# Recognition of a loop-rich site on an early nodulin-like protein

A surface made mostly of loops poses a mixed chemical problem. At this site on an early nodulin-like protein from fabids, hydrophobic side chains lay among charged groups and glycine-rich stretches of backbone. A binder had to cover the nonpolar atoms while compensating any polar groups that it took away from water.

The binder was an antibody Fv, whose variants were each compared with the best design so far. All structures and outcomes here were computed with a structural model and remain unverified by measurement.

Target sequence: MLLMMIMTAMIWNMAKAEEHFVGGGRQGWNPSNNLTKWSLNEHFHVNDWLFFGYDKLYFNVLEVNKTSYENCIDTGFIKNITRGGGRDVFLLTEAKTYYFISGGGFCQRGVKVAIDVNEHVAPAPQPTPHKGSNASNI

Starting design: VH: EVQLVQSGAEVKKPGASVKVSCKASGYNITDYAMHWVRQAPGQGLEWIGYILIRFNIETYRRKFQGRVTMTADTSTSTVYMELSSLRSEDTAVYYCARLPSDDDPNAYWGQGTLVTVSS VL: DVQVTQSPSSLSASVGDRVTITCRSSQSLRYSEDVDLLSWYLHKPGKAPQLLIYEASNRASGVPDRFSGSGSGTDFTLTISSLQPEDFATYYCQQSLLSTFTFGQGTKVEIK

A model of the two together, with the target as the first chain:
């Protein structure tokens, strides 16, 4: 009984996808956070999730190319991630650099981020659990 | 109950500045943008800009950029709008407002402040 | 800046008439798949503006059923199904997409 419970917990931890709260919290998508510093201190892999939490009155979430990220161009974006609730998720499906901005002038105020996603080379030791994530016992 | 109470009417000469106050009660002014809107005689409503204390943001309509400054005093729950280099066309009723948000669909407006610019 | 333009600039109507006011935006006001950030206000001289419609079609609290909003993207309409004496006022559309907020030039509704 005890060994089965321990093994189940170990398997469950090994199967859990990483969730990244952009800006380090549930309301981190705003100009008060250093989003570039946050991103450089995180480690992203294919099949991880991003979570964008923000005040929907002022901010949105747009996936853009590198040029638009650098110049804060909010037209001609790759994808509008904004669902309308100020709580958006994005699945990292490719090992590449993704770029996200908030439109309407907030990109120029620092509401932008570059996400450098690494290829899944081999199972590494599981890092500490996601910030603010809960494991499910299903 | 949210209330916005503005300072009294002012008469100014061209080239002067005016500073209008808006005292808020019933909420924390750091949590919501305070907008300023004016109406000149015979004209429509004209948005001037907003201050959002939470993120240290002031956003001004382009035509007012360089002439308007918005500040706040959180200890007195008061927001200020200062308009400099006044012209006769700046004669208007100036309103402070908290516009609808996702957690409160209501709008709240001050009573208005008449600013008259005359030579 | 996003610009919004109303039509007509003024109109004359009688009590009981159906009134329709349009608002056109210089760019899409679509925030998300189901949300357009356009509001309608009523303004009478000597009073603060009164919110009628938010997010294109939602009536504000206490606003009578005769007021309705419709449209999406760049084209929006305020309808007053049966004009009442208290409805003679100036009406404004207002966009709130992200960091800028602008009003239309207004539509004055006058008694015929």

Numbering is sequential along each chain and follows no antibody scheme. Binder residues are marked heavy or light, and all others belong to the target.

## 1. Heavy Y50L + light S32H

Applied to the starting design, heavy Y50L + light S32H strongly disfavored predicted binding. Heavy Y50, in CDR-H2, had rested against target Y58, and light S32, in CDR-L1, against target T82 and R83. The variant could not be placed reliably on the target, so the smaller heavy side chain and the larger light one could not be judged separately. The starting design was retained.

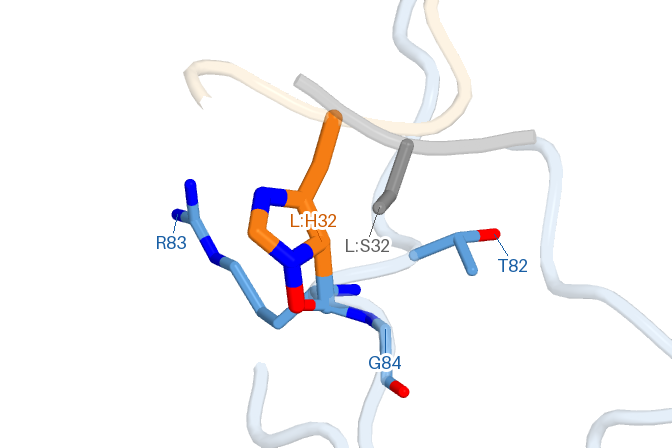
Light S32H near target T82, R83 and G84, with the old side chain in gray, the new one in orange and target residues in blue. Dashes in these pictures mark polar contacts in a single prediction; the text counts only contacts that most of the models share.

## 2. Heavy P100Y

The heavy P100Y variant showed improved binding in the model. Proline at this CDR-H3 position had only grazed target L57, whereas tyrosine packed against it, probably because its broad ring reached farther over the leucine. Heavy H35 also gained a hydrogen bond to target Y58, although light L98 lost its packing with G104. The replacement was carried forward.

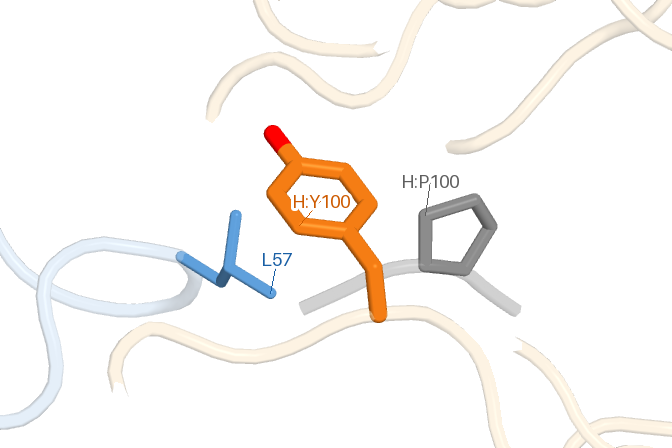
Heavy P100Y beside target L57.

## 3. Heavy Y50T + heavy I57W

In predicted binding, the heavy Y50T + heavy I57W variant was severely impaired. Within CDR-H2, heavy Y50 had met target Y58, and heavy I57 had met P31 and F106. No dependable pose emerged for the variant. Removing one ring may have left a gap, or adding the other may have caused crowding. Neither replacement was kept.

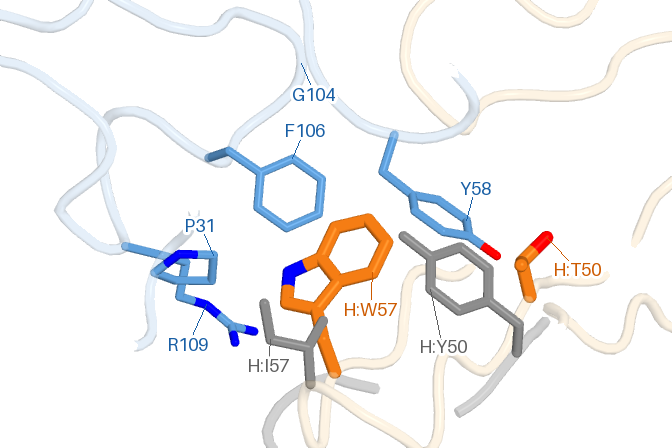
Heavy Y50T + heavy I57W with target P31, Y58, F106 and R109.

## 4. Light L98H

Relative to the best design so far, light L98H did essentially nothing to predicted binding. The CDR-L3 leucine had lain against target F59 and N60, while histidine merely brushed G104. Elsewhere, heavy L52 gained packing with target F106, and heavy T59 lost a hydrogen bond to R109. The leucine's contacts appeared either dispensable or offset by the rearrangement. Leucine stayed.

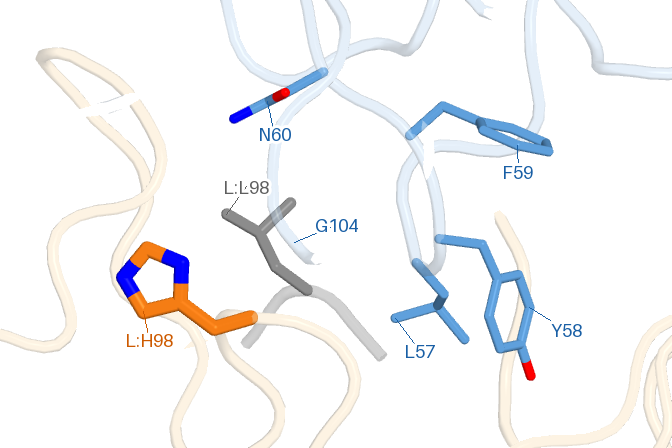
Light L98H with target F59, N60 and G104.

## 5. Light Y31V

Applied to the best design so far, light Y31V was predicted to disfavor binding greatly. This CDR-L1 tyrosine had hydrogen-bonded to the backbone of target K56 and F59 while fitting against K56, N60, T82 and G84. Valine has neither that reach nor a hydroxyl, a plausible reason why the variant found no reliable pose. It was set aside.

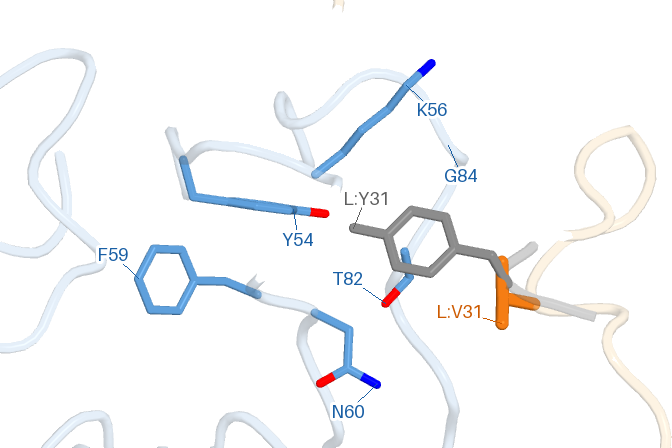
Light Y31V laid onto the earlier design's pose, with target K56, F59, N60, T82 and G84.

## 6. Light S99G

The light S99G variant showed improved predicted binding. Serine in CDR-L3 had packed against target F106, which glycine hardly reached, while light Y31 gained packing with F59. The reduced local contact did not explain the benefit, though glycine's backbone freedom may have let the neighboring loops settle. The replacement joined heavy P100Y in the best design so far.

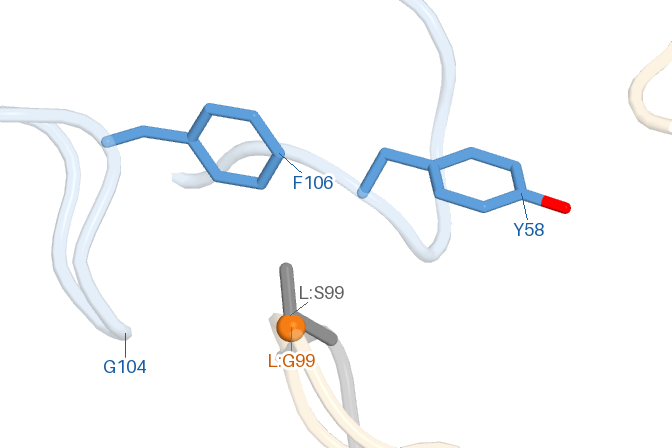
Light S99G with target Y58, G104 and F106.

## 7. Heavy F55Y + light L98G

In computed binding, the heavy F55Y + light L98G variant was greatly impaired. In CDR-H2, the new tyrosine kept phenylalanine's contacts with target N30, P31 and F59, but not with D55. Light L98 had covered target F59, N60, G103 and G104, whereas glycine only skimmed G104. Light Y31 and light L37 also lost packing, despite gains by heavy L52 and heavy I57. Deleting a whole side chain may have loosened the light chain's fit, but neither replacement was tested alone. The pair was dropped.

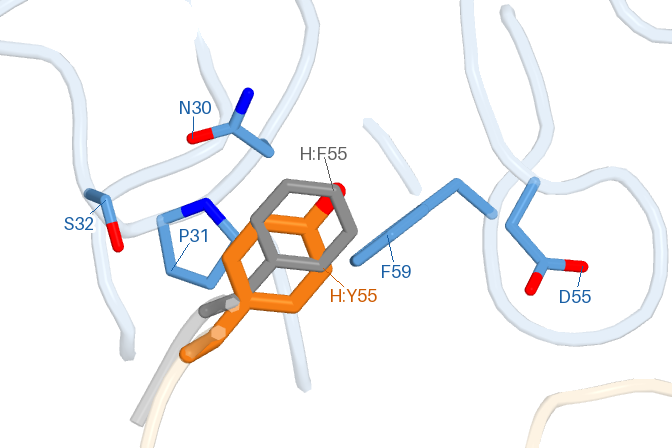
Heavy F55Y with target N30, P31, D55 and F59.

## 8. Heavy I57D + light L98N

The effect of heavy I57D + light L98N was to reduce predicted binding sharply. Aspartate exchanged isoleucine's packing against target P31 and F106 for a salt bridge with R109. Asparagine retained only G104 among leucine's partners, and heavy F55 and light L37 lost contact with target P31 and L57, respectively. The new ion pair apparently could not repay the combined loss of nonpolar contact, and neither replacement was kept.

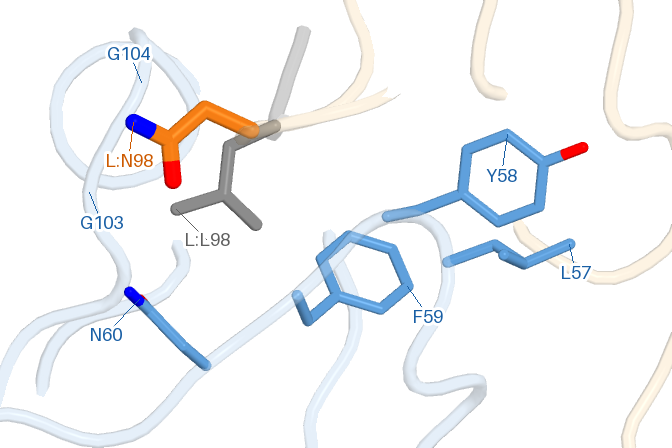
Light L98N with target F59, N60, G103 and G104.

## 9. Heavy Y50L

Applied alone to the best design so far, heavy Y50L disfavored modelled binding. Leucine still touched target Y58, now joined by heavy L52. However, the hydrogen bond from heavy H35 to that tyrosine disappeared, as did the packing of light L37 against target L57. The aromatic heavy Y50 may have positioned this target loop in a way that leucine could not, and it was retained.

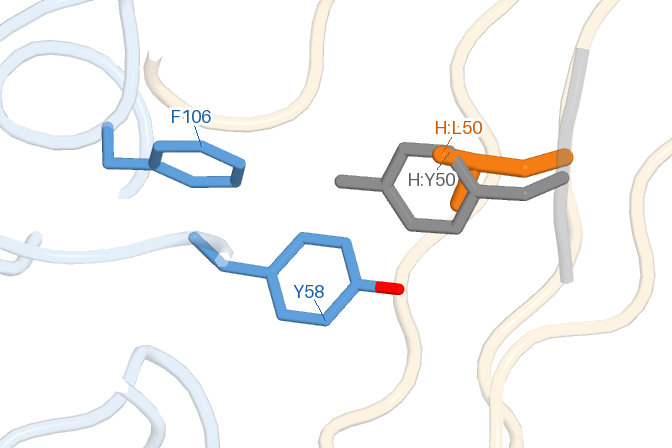
Heavy Y50L with target Y58 and F106.

## 10. Heavy F55Y + heavy I57V

The heavy F55Y + heavy I57V variant showed improved computed binding. Tyrosine preserved the ring's contacts with target N30, P31, D55 and F59 and added a hydrogen bond to D55. The smaller valine still reached P31 and F106. Light Y31 traded packing with target F59 for a hydrogen bond to the L57 backbone.

A hydroxyl suits a nearby carboxylate, but the gain could not be assigned to either replacement. Heavy F55Y had also appeared in design 7 without forming that bond, so its surroundings seemed to matter. Both replacements were carried forward.

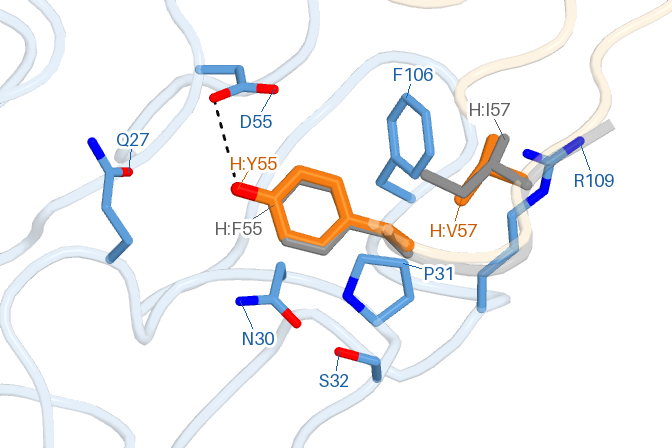
Heavy F55Y + heavy I57V with target N30, P31, D55 and F106.

## 11. Heavy R54K

In predicted binding, the heavy R54K variant was essentially unchanged. Lysine maintained arginine's salt bridge from CDR-H2 to target D55, suggesting that either cation could serve. Heavy V57 lost contact with target P31, and light L98 with Y58, at no evident cost. Arginine remained.

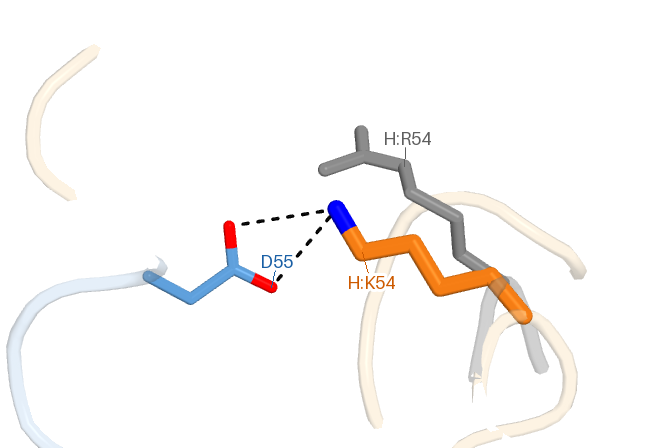
Heavy R54K beside target D55.

## 12. Light Y31I

What light Y31I did to predicted binding was reduce it. Tyrosine had packed against target K56, N60, T82 and G84, hydrogen-bonded to the backbone of L57 and F59, and bonded to N80 through its own backbone. Isoleucine, shorter and nonpolar, kept only G84. Heavy R54 and heavy Y55 also lost their hold on target D55, hinting at a wider shift. New contacts from light V35 to target G84 and from light G99 to the L57 backbone apparently fell short of compensating. Tyrosine stayed.

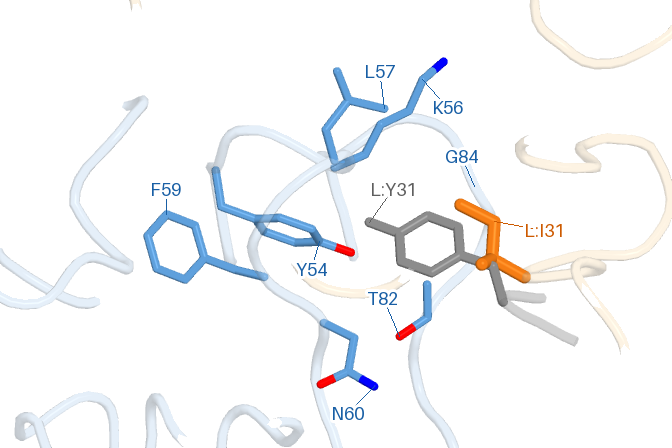
Light Y31I with target K56, L57, F59, N60, T82 and G84.

## 13. Heavy Y100A

Applied to the best design so far, heavy Y100A disfavored computed binding. Tyrosine had covered target L57, while alanine made no lasting contact. The hydrogen bonds from heavy H35 to target Y58 and from heavy Y55 to D55 were lost too, although light Y31 gained one to the K56 backbone. Together with design 2, this suggested that a large side chain here both covered the leucine and supported the adjacent heavy H35 bond. Alanine was not adopted.

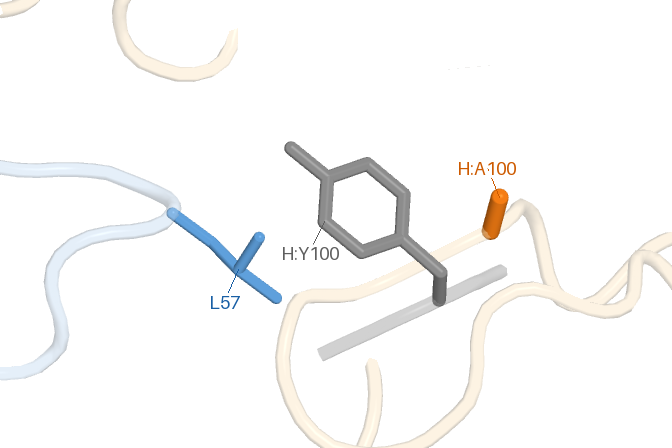
Heavy Y100A beside target L57.

## 14. Heavy E58Y

The heavy E58Y variant showed about the same predicted binding. The CDR-H2 glutamate had hydrogen-bonded to target R109 through its backbone, and tyrosine made only glancing contact with that arginine. Neither side chain seemed to contribute much, which would explain the tolerance of so large a chemical change. Glutamate was kept.

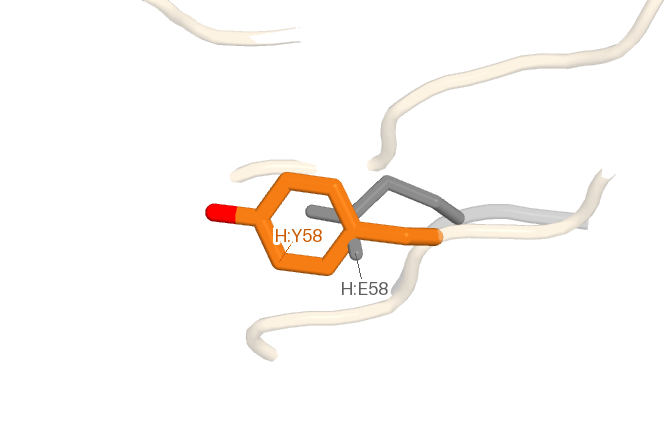
Heavy E58Y, with no target residue close enough to be drawn.

## 15. Light Y31K

In modelled binding, the light Y31K variant was severely impaired. Lysine hydrogen-bonded to the backbone of target K56 and F59, but of tyrosine's packing partners it retained only T82. The heavy-chain contacts with target D55 were again lost. Reaching the backbone was evidently insufficient, perhaps because a flexible, charged chain filled the ring's space poorly. The replacement was discarded.

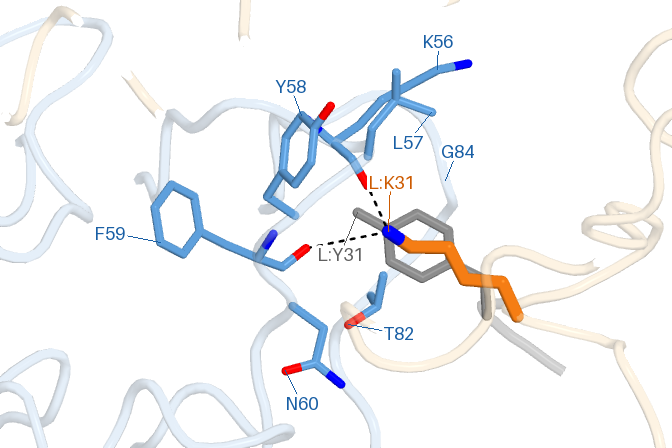
Light Y31K with target K56, F59, N60, T82 and G84.

## 16. Light Y31R

Relative to the best design so far, light Y31R reduced predicted binding. Arginine bonded to the backbone of target K56 and lay against K56 and G84, but lacked tyrosine's other contacts. The heavy chain lost its bonds to target D55 while gaining packing with F106 and R109. The flat guanidinium group may have imitated a ring in part, which would fit a milder loss than with lysine. Tyrosine was retained.

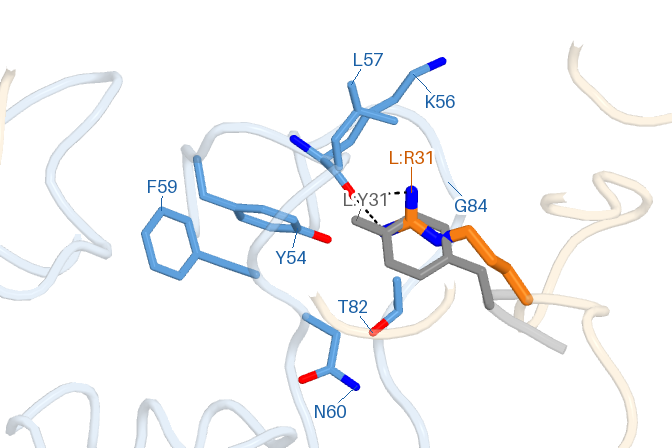
Light Y31R with target K56, L57, F59 and G84.

## 17. Light Y31E

Applied to the best design so far, light Y31E strongly disfavored predicted binding. Of tyrosine's contacts, glutamate kept only the packing with target T82, and the heavy chain again let go of D55. A carboxylate cannot donate hydrogen bonds to backbone carbonyls and is costly to remove from water, and both properties probably counted against it. It was not kept.

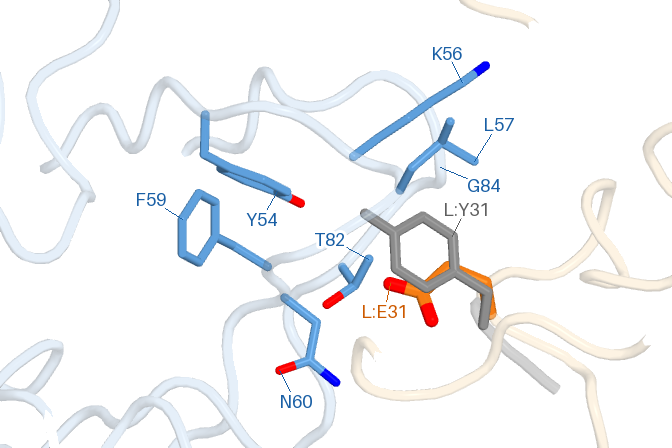
Light Y31E with target K56, L57, F59, T82 and G84.

## The best design overall

Design 10 ranked highest, carrying heavy F55Y + heavy I57V + heavy P100Y + light S99G. Its predicted binding was far better than that of the starting design, and its interface was modelled with moderate confidence.

Final design: VH: EVQLVQSGAEVKKPGASVKVSCKASGYNITDYAMHWVRQAPGQGLEWIGYILIRYNVETYRRKFQGRVTMTADTSTSTVYMELSSLRSEDTAVYYCARLYSDDDPNAYWGQGTLVTVSS VL: DVQVTQSPSSLSASVGDRVTITCRSSQSLRYSEDVDLLSWYLHKPGKAPQLLIYEASNRASGVPDRFSGSGSGTDFTLTISSLQPEDFATYYCQQSLLGTFTFGQGTKVEIK

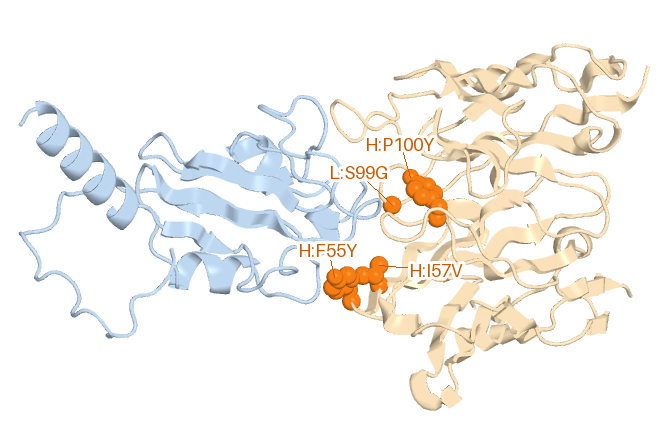
The whole final complex, with the target in pale blue, the binder in pale orange and the side chains that differ from the start as orange spheres.

## What the site asked of a binder

The predictions favored tyrosines arranged around the target loop from D55 to N60. Light Y31 combined broad packing with hydrogen bonds to the target backbone, and none of the aliphatic or charged alternatives tried could match it. Heavy Y100 covered target L57 better than proline or alanine. Heavy Y50 served better than leucine against target Y58, where heavy H35 supplied a hydrogen bond.

Near target P31, D55 and F106, the favored combination was tyrosine at heavy 55 with a compact, nonpolar valine at heavy 57. Either arginine or lysine suited heavy 54 opposite target D55, and glycine was preferred to serine at light 99. Heavy D102 and light E55 formed salt bridges with target K56 in the final model, though neither was varied. Heavy 58 tolerated tyrosine, and light 98 tolerated histidine.

The predictions argued most clearly against giving up the rings at light 31, heavy 50 and heavy 100. Tryptophan or aspartate at heavy 57, and glycine or asparagine at light 98, were also suspect, although each was seen only in a pair. Across the series, a new polar bond accompanied better predicted binding only when the surrounding packing was largely preserved.